The target is the hydrogenase maturation factor HypA from Thermoanaerobaculaceae: MHETSIALEILKTSETVLAQHGGSRILRVKVAVGELSAVEPELLRYAWEAVTVGGPAEGSRLEVDFLPARQFCPTCGPVARAPGAWVPLCLSCGAPLLVEGGNELDLVQVEFEVDGEKP

The starting design is a 94-residue minibinder: QDLADQRRRFIEAALEQYIDIFENILRRYKREEEFVQEEFERMVYTMLRNGRISPDEYRRRIRIHDDLMDKFEERFEANLEALRALLARVRAAQ

Co-folded model of the target and the binder:
Amino acid sequence: MHETSIALEILKTSETVLAQHGGSRILRVKVAVGELSAVEPELLRYAWEAVTVGGPAEGSRLEVDFLPARQFCPTCGPVARAPGAWVPLCLSCGAPLLVEGGNELDLVQVEFEVDGEKP
Amino acid sequence: QDLADQRRRFIEAALEQYIDIFENILRRYKREEEFVQEEFERMVYTMLRNGRISPDEYRRRIRIHDDLMDKFEERFEANLEALRALLARVRAAQ
């Protein structure tokens, strides 16, 4: 799925939440993006700025929680790893490490303003 | 000997799993690359036409977006190259 299409889906959902709660303006949207999602957080932020022009989310901030994929050994359990570091074998027992997660693409939170109060 | 062969097969399987992951990511991204860029350009062009950004800002955003797409591909391509080289070395050691 494309960053622009993803941003449009996030916006659609956020506007639905806004409408359901009687909100006037979206201030901030938080999403979770997995390391293996094929979605680049910086590209998604750029797309967000573009797709929100002219609507209730214009000027809002898109916050992206980047979620690393996890590795675990079938025998030894979860293995700590830094994002971008790919060690294919368990250092303790030599078994191949399995990959879990990293495909997240979730709308976590919508922060909005109600009734359109002006400063 | 039997243990060495078994260990080698485990290493090959693990490397193949990681290679599959990165190949699938790159394949999806490359398949859609032109569409993603065109869609972004269209939206930013709308901002230009509506007077929300200058022509210089329009060109800058297009360039940055294109650069970010290239960097994304380069990152996964580098990982894939390293994994393929390691797999080849593991196979040649037999």
């Amino acid at each position: 799925m494309h960053e622009t299409s993803i941003a449009l889906e996030i916006l659609k959902t956020s506007e639905t939440v806004l409408a359901q709660h009687g909100g006037s303006r979206i201030l901030r949207v938080k999403v979770a993006v997995g390391e293996l999602s094929a979605v680049e957080p910086e590209l998604l932020r750029y797309a967000w700025e573009a797709v929100t022009v002219g609507g209730p989310a214009e000027g809002s901030r898109l916050e992206v929680d980047f979620l690393p994929a996890r590795q675990f050994c079938p025998t030894c359990g979860p293995v700590a790893r830094a994002p971008g570091a790919w060690v294919p074998l368990c250092l303790s027992c030599g078994a191949p490490l399995l990959v879990e997660g990293g495909n997240e693409l979730d709308l976590v939170q919508v922060e909005f303003e109600v009734d359109g109060e002006k400063p | 000997q039997d243990l060495a062969d078994q260990r080698r097969r485990f290493i090959e399987a693990a490397l193949e799993q990681y290679i599959d992951i990165f190949e699938n990511i790159l394949r999806r991204y490359k398949r859609e690359e032109e569409f993603v860029q065109e869609e972004f350009e269209r939206m930013v062009y709308t901002m230009l036409r509506n007077g929300r950004i200058s022509p210089d800002e329009y060109r800058r955003r297009i360039r940055i977006h294109d650069d970010l797409m290239d960097k994304f591909e380069e990152r996964f391509e580098a990982n894939l190259e390293a994994l393929r080289a390691l797999l080849a070395r593991v196979r040649a050691a037999q």

The binder lays two helices across the target. The site takes in the target's N-terminus, a helical face running from Glu42 to Ala50, and a largely hydrophobic patch around Trp86, Pro88 and Pro96. All structures and binding effects described here are computed predictions, and none has been measured.

Each trial mutates the binder and is compared with the incumbent, the best design so far, which at first is the starting design.

What does p.Arg60His do to a second-helix arginine that only grazes the target's Tyr46? Predicted affinity is about the same, and the incumbent stays. The histidine finds no steady partner, and binder Phe35 loses contact with target His2. In this design, the arginine probably has little to give up.

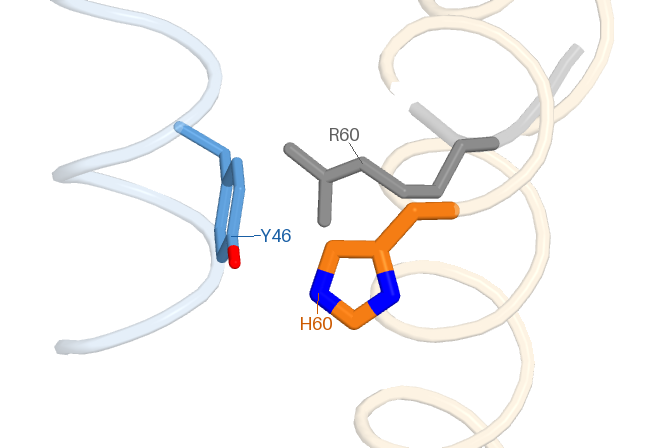
Close-up of p.Arg60His near target Tyr46, with the old side chain gray, the new one orange and target residues blue. Here and below, any dashes link polar atoms that lie close in one sampled model; only those that persist from model to model count as bonds in the text.

How does p.Glu39Ser + p.Ile64Val fare, given that Glu39 brushes target Thr4 and Ile64 rests on target Tyr46? The pair is expected to make little difference and is set aside. Both smaller residues keep the same partners, suggesting that these contacts do not need the extra length.

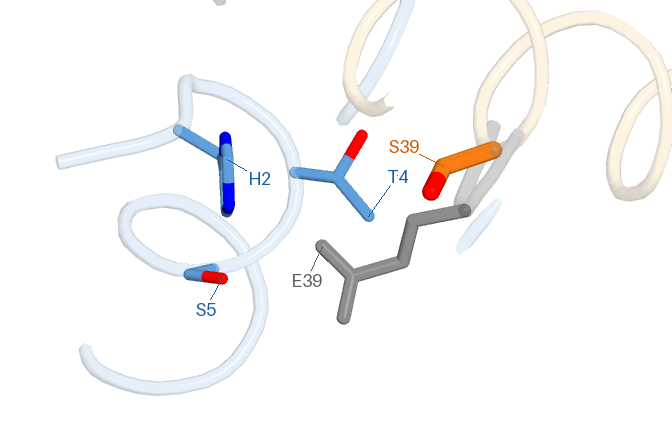
The p.Glu39Ser mutation beside target His2, Thr4 and Ser5.

What follows from p.Val44Met + p.Met47Leu, where Val44 has no steady contact and Met47 lies against target Val53? The design is predicted to bind far more tightly and becomes the incumbent. Met44 reaches target Tyr46, while Leu47 settles on target Glu49 and Ala50. Binder Arg60 now hydrogen-bonds to Tyr46, binder Arg61 packs against that ring, and binder Phe40 meets target Leu43, although binder Ile25 and Arg52 lose some packing. Enclosing the tyrosine with long side chains plausibly explains the gain, but neither mutation can be credited alone.

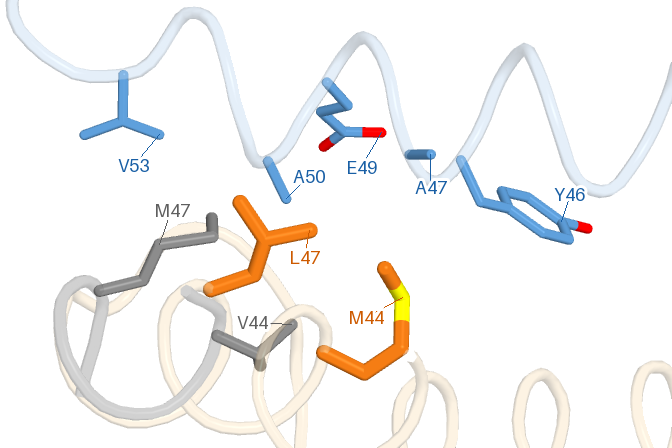
The p.Val44Met + p.Met47Leu pair with target Tyr46, Glu49, Ala50 and Val53.

Does p.Ile11Leu matter, at a residue that touches target Leu89 and Pro96? Predicted binding hardly moves, so Ile11 stays. Leucine keeps only the Leu89 contact, and binder Arg7 loses its hydrogen bond to the backbone of target Cys93. This end of the interface seems to tolerate small rearrangements.

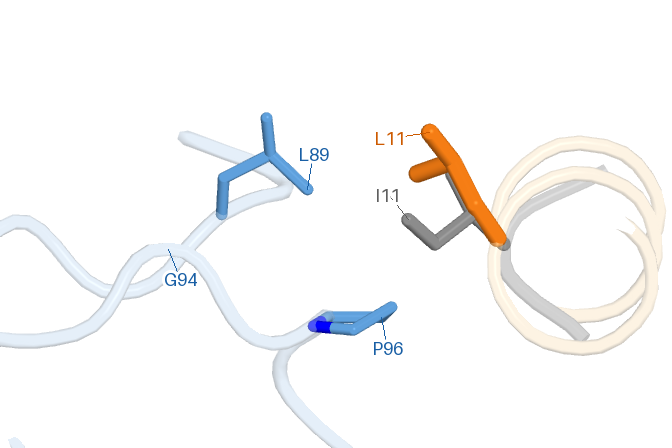
The p.Ile11Leu mutation among target Leu89, Gly94 and Pro96.

What about p.Met44Ile + p.Arg61His, when both old residues pack on target Tyr46 and Arg61 also forms a salt bridge with target Glu49? Predicted affinity is much lower, and the pair is dropped. His61 still touches the ring but makes no salt bridge, and Ile44 has no steady contact. Binder Leu47 shifts from target Glu49 and Ala50 to Val53. Like the original valine, isoleucine is beta-branched and probably too short to reach, though the lost charge pair may matter as much.

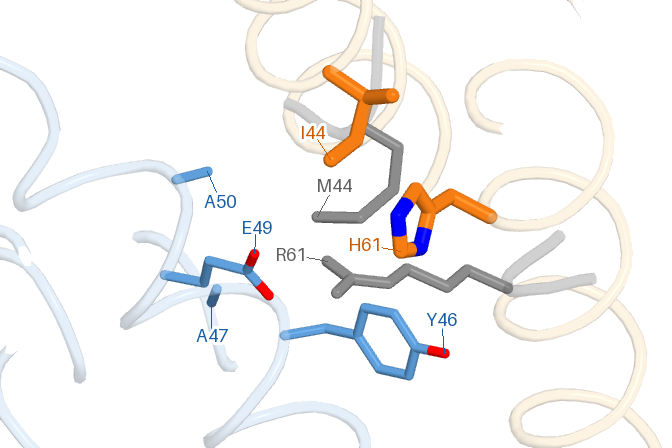
The p.Met44Ile + p.Arg61His pair near target Tyr46, Glu49 and Ala50.

Where does p.Arg7Glu + p.Phe35Tyr lead, with Arg7 hydrogen-bonded to the backbone of target Cys93 and Phe35 against target Met1? The expected effect is negligible, and neither mutation is kept. Glu7, which cannot donate that bond, has no steady partner, while Tyr35 packs on target His2. The bond again looks dispensable, and either ring seems to suit the target's N-terminus.

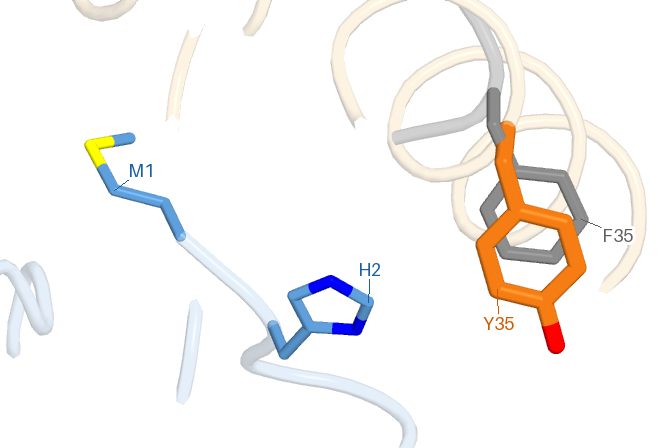
The p.Phe35Tyr mutation next to target Met1 and His2.

How does the complex respond to p.Arg61Tyr + p.Ile64Trp, which replaces two neighbors of target Tyr46, including the partner of target Glu49? These mutations are predicted to destabilize it severely and are discarded. No reliable binding arrangement emerges, so new contacts cannot be read. Two bulky rings may crowd Tyr46, and tyrosine lacks the charge to pair with Glu49, but both explanations are tentative.

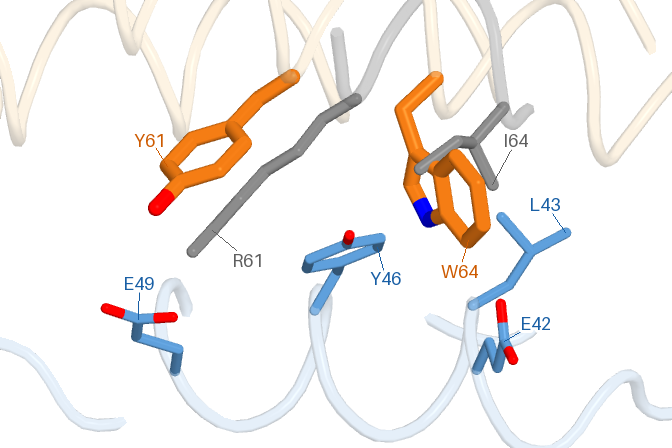
The p.Arg61Tyr + p.Ile64Trp pair with target Glu42, Leu43, Tyr46 and Glu49.

What is the effect of p.Leu68Phe, where the leucine leans on target Leu43? Predicted affinity stays level, and the incumbent stands. The ring touches target Glu40 as well as Leu43, while binder Ile64 moves from target Tyr46 to Leu43. There appears to be room for a larger hydrophobic residue, but no reward for it.

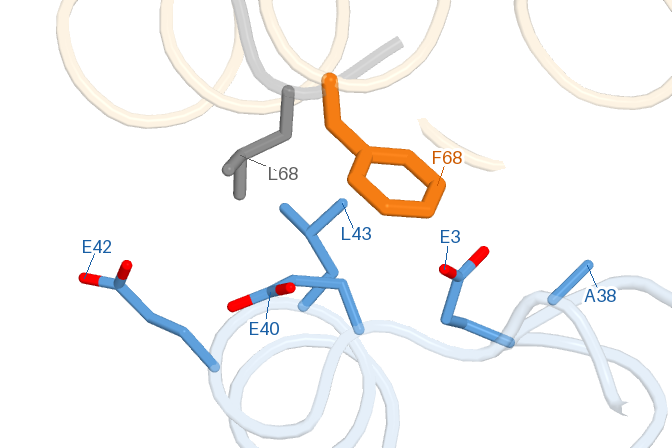
The p.Leu68Phe mutation near target Glu40, Glu42 and Leu43.

What comes of p.Phe10Met + p.Leu47Ile, with Phe10 on target Pro96 and Leu47 on target Glu49 and Ala50? The design is predicted to bind about as well as before and is not adopted. Met10 only skims the proline, and Ile47 keeps both of leucine's partners. Position 47 appears to accept either branched shape.

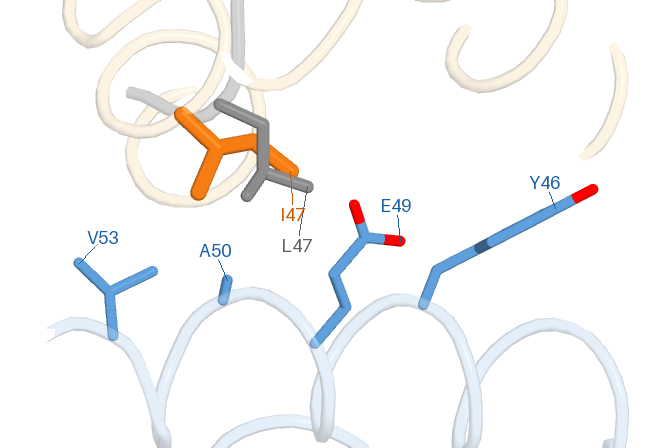
The p.Leu47Ile mutation beside target Glu49, Ala50 and Val53.

How does p.Phe22Asn + p.Arg60Val turn out, when Phe22 packs against target Trp86 and Arg60 hydrogen-bonds to target Tyr46? It is expected to hurt, so the incumbent remains. Asn22 trades ring packing for a hydrogen bond to Trp86, and Val60 has no steady contact. Either loss could be responsible. Unlike in the first trial, replacing Arg60 now removes a hydrogen bond.

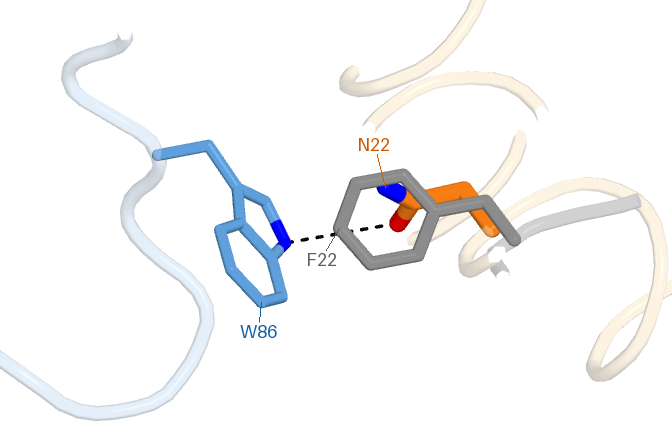
The p.Phe22Asn mutation next to target Trp86.

What happens with p.Met43Ile, at a methionine lodged among target Thr4, Ala50 and Val51? Predicted affinity is essentially unchanged, and the mutation is passed over. Isoleucine keeps Thr4 and Ala50 and exchanges Val51 for target Ala47. A hydrophobic residue of similar size apparently fills the space to similar effect.

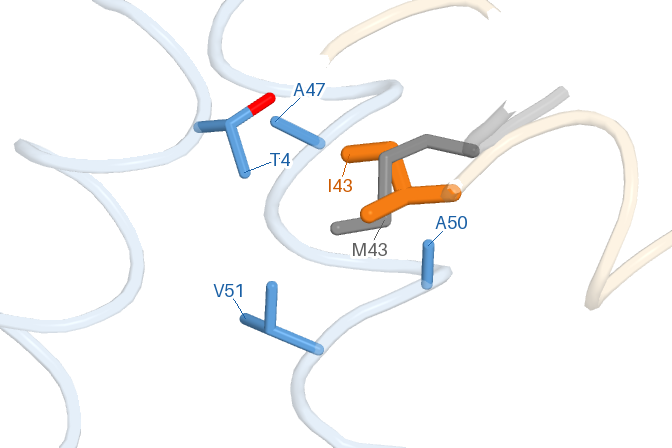
The p.Met43Ile mutation among target Thr4, Ala47, Ala50 and Val51.

And what does p.Met43Ala do in that same space between target Thr4, Ala50 and Val51? It is predicted to stabilize the complex and joins the incumbent. Alanine makes only faint contact with Thr4 and Ala50, but binder Glu39 gains a hydrogen bond to target Ser5, and binder Asn50 meets target Val53. A small, helix-favoring residue may let its neighbors seat better than either methionine or isoleucine allows.

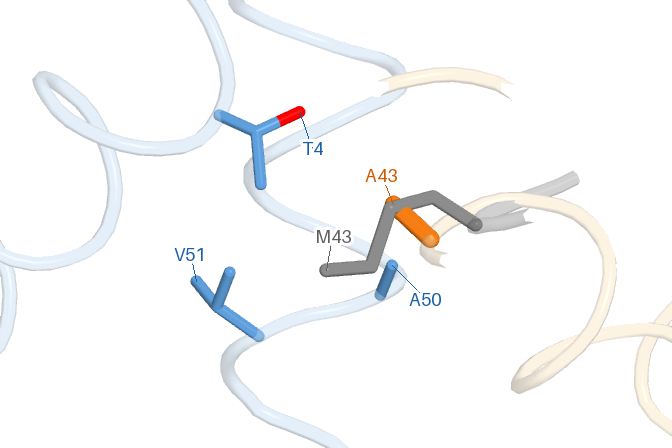
The p.Met43Ala mutation with target Thr4, Ala50 and Val51.

What does p.Tyr18Thr + p.Glu32Lys bring? Tyr18 packs on target Trp86, Pro88 and Val99 and hydrogen-bonds to target Gln71 and the Leu97 backbone, while Glu32 hydrogen-bonds to target His2. The variant is predicted to bind more weakly and is rejected. Thr18 holds none of the tyrosine's contacts, and Lys32 touches His2 without the bond. Emptying the tyrosine's pocket is the likelier cause, though the two effects are not separated.

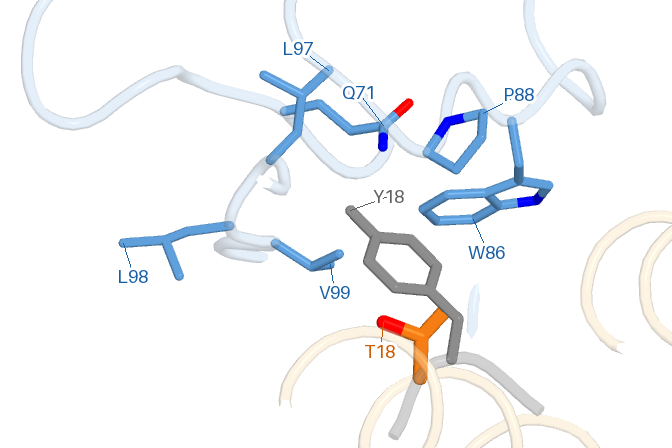
The p.Tyr18Thr mutation near target Gln71, Trp86, Pro88, Leu97 and Val99.

How does p.Tyr18Phe + p.Phe22Ile compare, altering that same tyrosine and the ring beside it on target Trp86? Predicted affinity is lower, and both original residues stay. Phe18 retains the packing on target Trp86, Pro88 and Val99 but lacks the hydroxyl for either hydrogen bond. Ile22 scarcely reaches Trp86. The cost may come from the missing hydroxyl, the missing ring at position 22, or both.

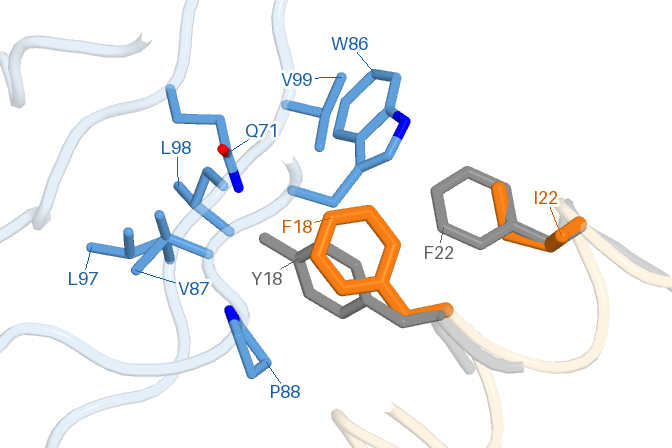
The p.Tyr18Phe + p.Phe22Ile pair with target Gln71, Trp86, Pro88, Leu97 and Val99.

What results from p.Ile21Met + p.Tyr29Phe, at two positions with no steady target contact in the incumbent? The pair is expected to help and is carried forward. Phe29 packs on target Met1, Met21 lightly touches target Leu36 and Trp86, and binder Ile11 contacts target Pro96. A ring without a hydroxyl may suit the nonpolar Met1 side chain, and a flexible methionine may extend the hydrophobic surface, but their shares are unknown.

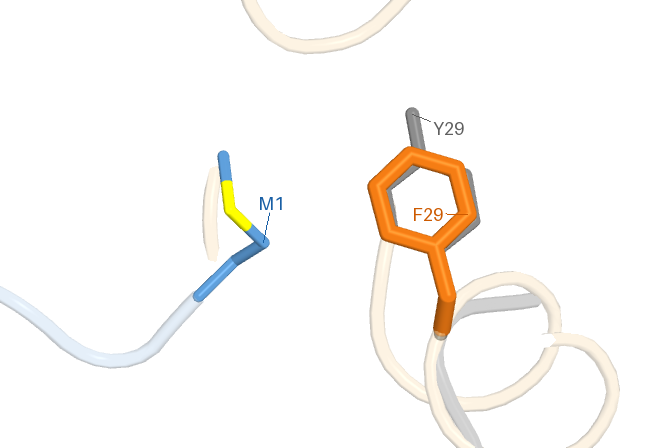
The p.Tyr29Phe mutation beside target Met1.

Does p.Tyr45Arg register, given that the tyrosine has no steady partner on the target? The predicted effect is neutral, and the incumbent is retained. Arginine finds no partner either, so the added charge is probably too far away to matter.

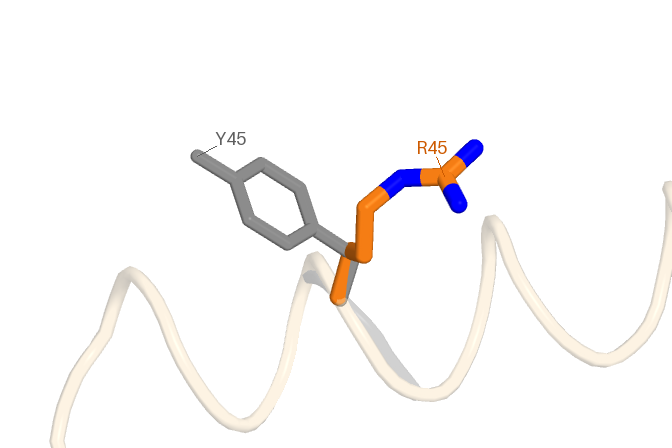
The p.Tyr45Arg mutation, with no target residue close enough to be drawn.

What is the outcome of p.Phe22Tyr + p.Arg60Asn, with Phe22 on target Trp86 and Arg60 bonded to target Tyr46? The design is predicted to bind more weakly and is not kept. Tyr22 preserves the ring contact, whereas Asn60 has no steady partner. Losing the bond to Tyr46 is the simpler explanation and also fits the earlier valine variant, though both trials change position 22 as well.

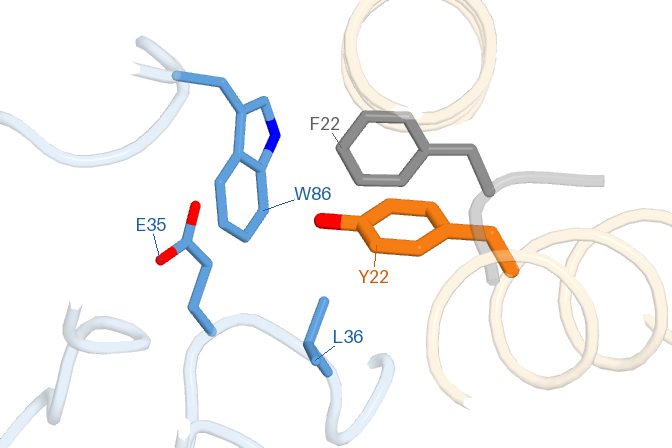
The p.Phe22Tyr mutation near target Glu35, Leu36 and Trp86.

How does p.Ile64Leu + p.His65Met perform, where Ile64 touches target Tyr46 and His65 touches target Leu43? Predicted affinity holds steady, leaving the incumbent in place. Leu64 turns toward target Glu42 and Leu43, and Met65 keeps the Leu43 contact. This face seems to accept several medium-sized side chains.

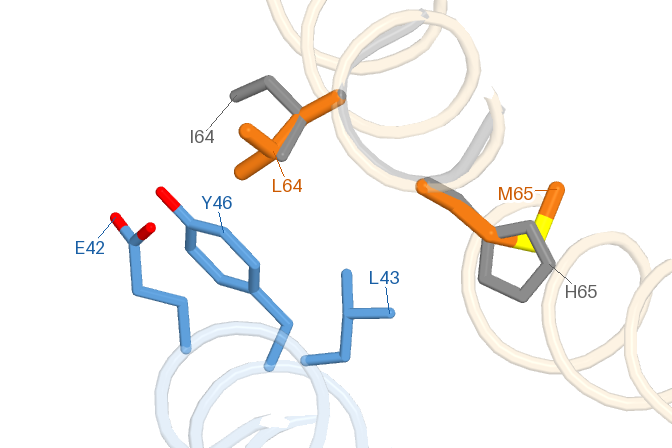
The p.Ile64Leu + p.His65Met pair with target Glu42, Leu43 and Tyr46.

The best design overall carries p.Ile21Met + p.Tyr29Phe + p.Met43Ala + p.Val44Met + p.Met47Leu. It has a confidently modelled interface and is predicted to bind far more tightly than the starting design.

Its sequence is: QDLADQRRRFIEAALEQYIDMFENILRRFKREEEFVQEEFERAMYTLLRNGRISPDEYRRRIRIHDDLMDKFEERFEANLEALRALLARVRAAQ

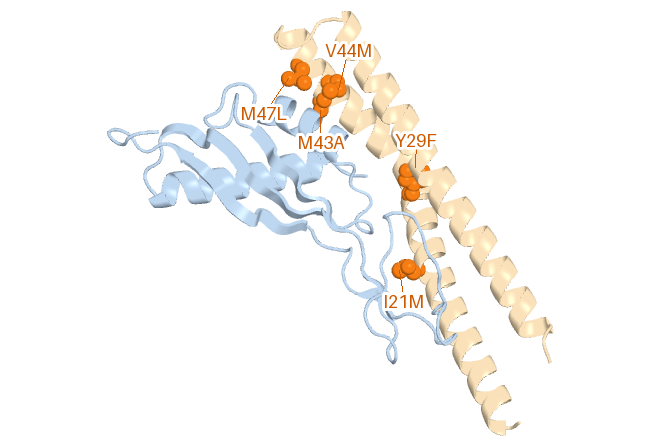
The whole final complex, with the target pale blue, the binder pale orange and side chains that differ from the start as orange spheres.

The predictions favor a binder that surrounds target Tyr46. That means a long, flexible hydrophobic residue at binder position 44, an arginine at 60 to hydrogen-bond to the tyrosine, and another at 61 to pack on it and pair with target Glu49. Nearby, they favor leucine or isoleucine at 47, a medium aliphatic residue at 64, and a small one at 43.

On the target's Trp86 patch, the models favor tyrosine at binder position 18, supplying both ring and hydroxyl, with phenylalanine at 22. Methionine at 21 and phenylalanine at 29, the latter against target Met1, are favored as a pair.

The changes to avoid, all inferred from paired mutations, are shortening the binder's arginines at 60 and 61, beta-branching at 44, bulky rings at both 61 and 64, and giving up the tyrosine at 18 or the ring at 22.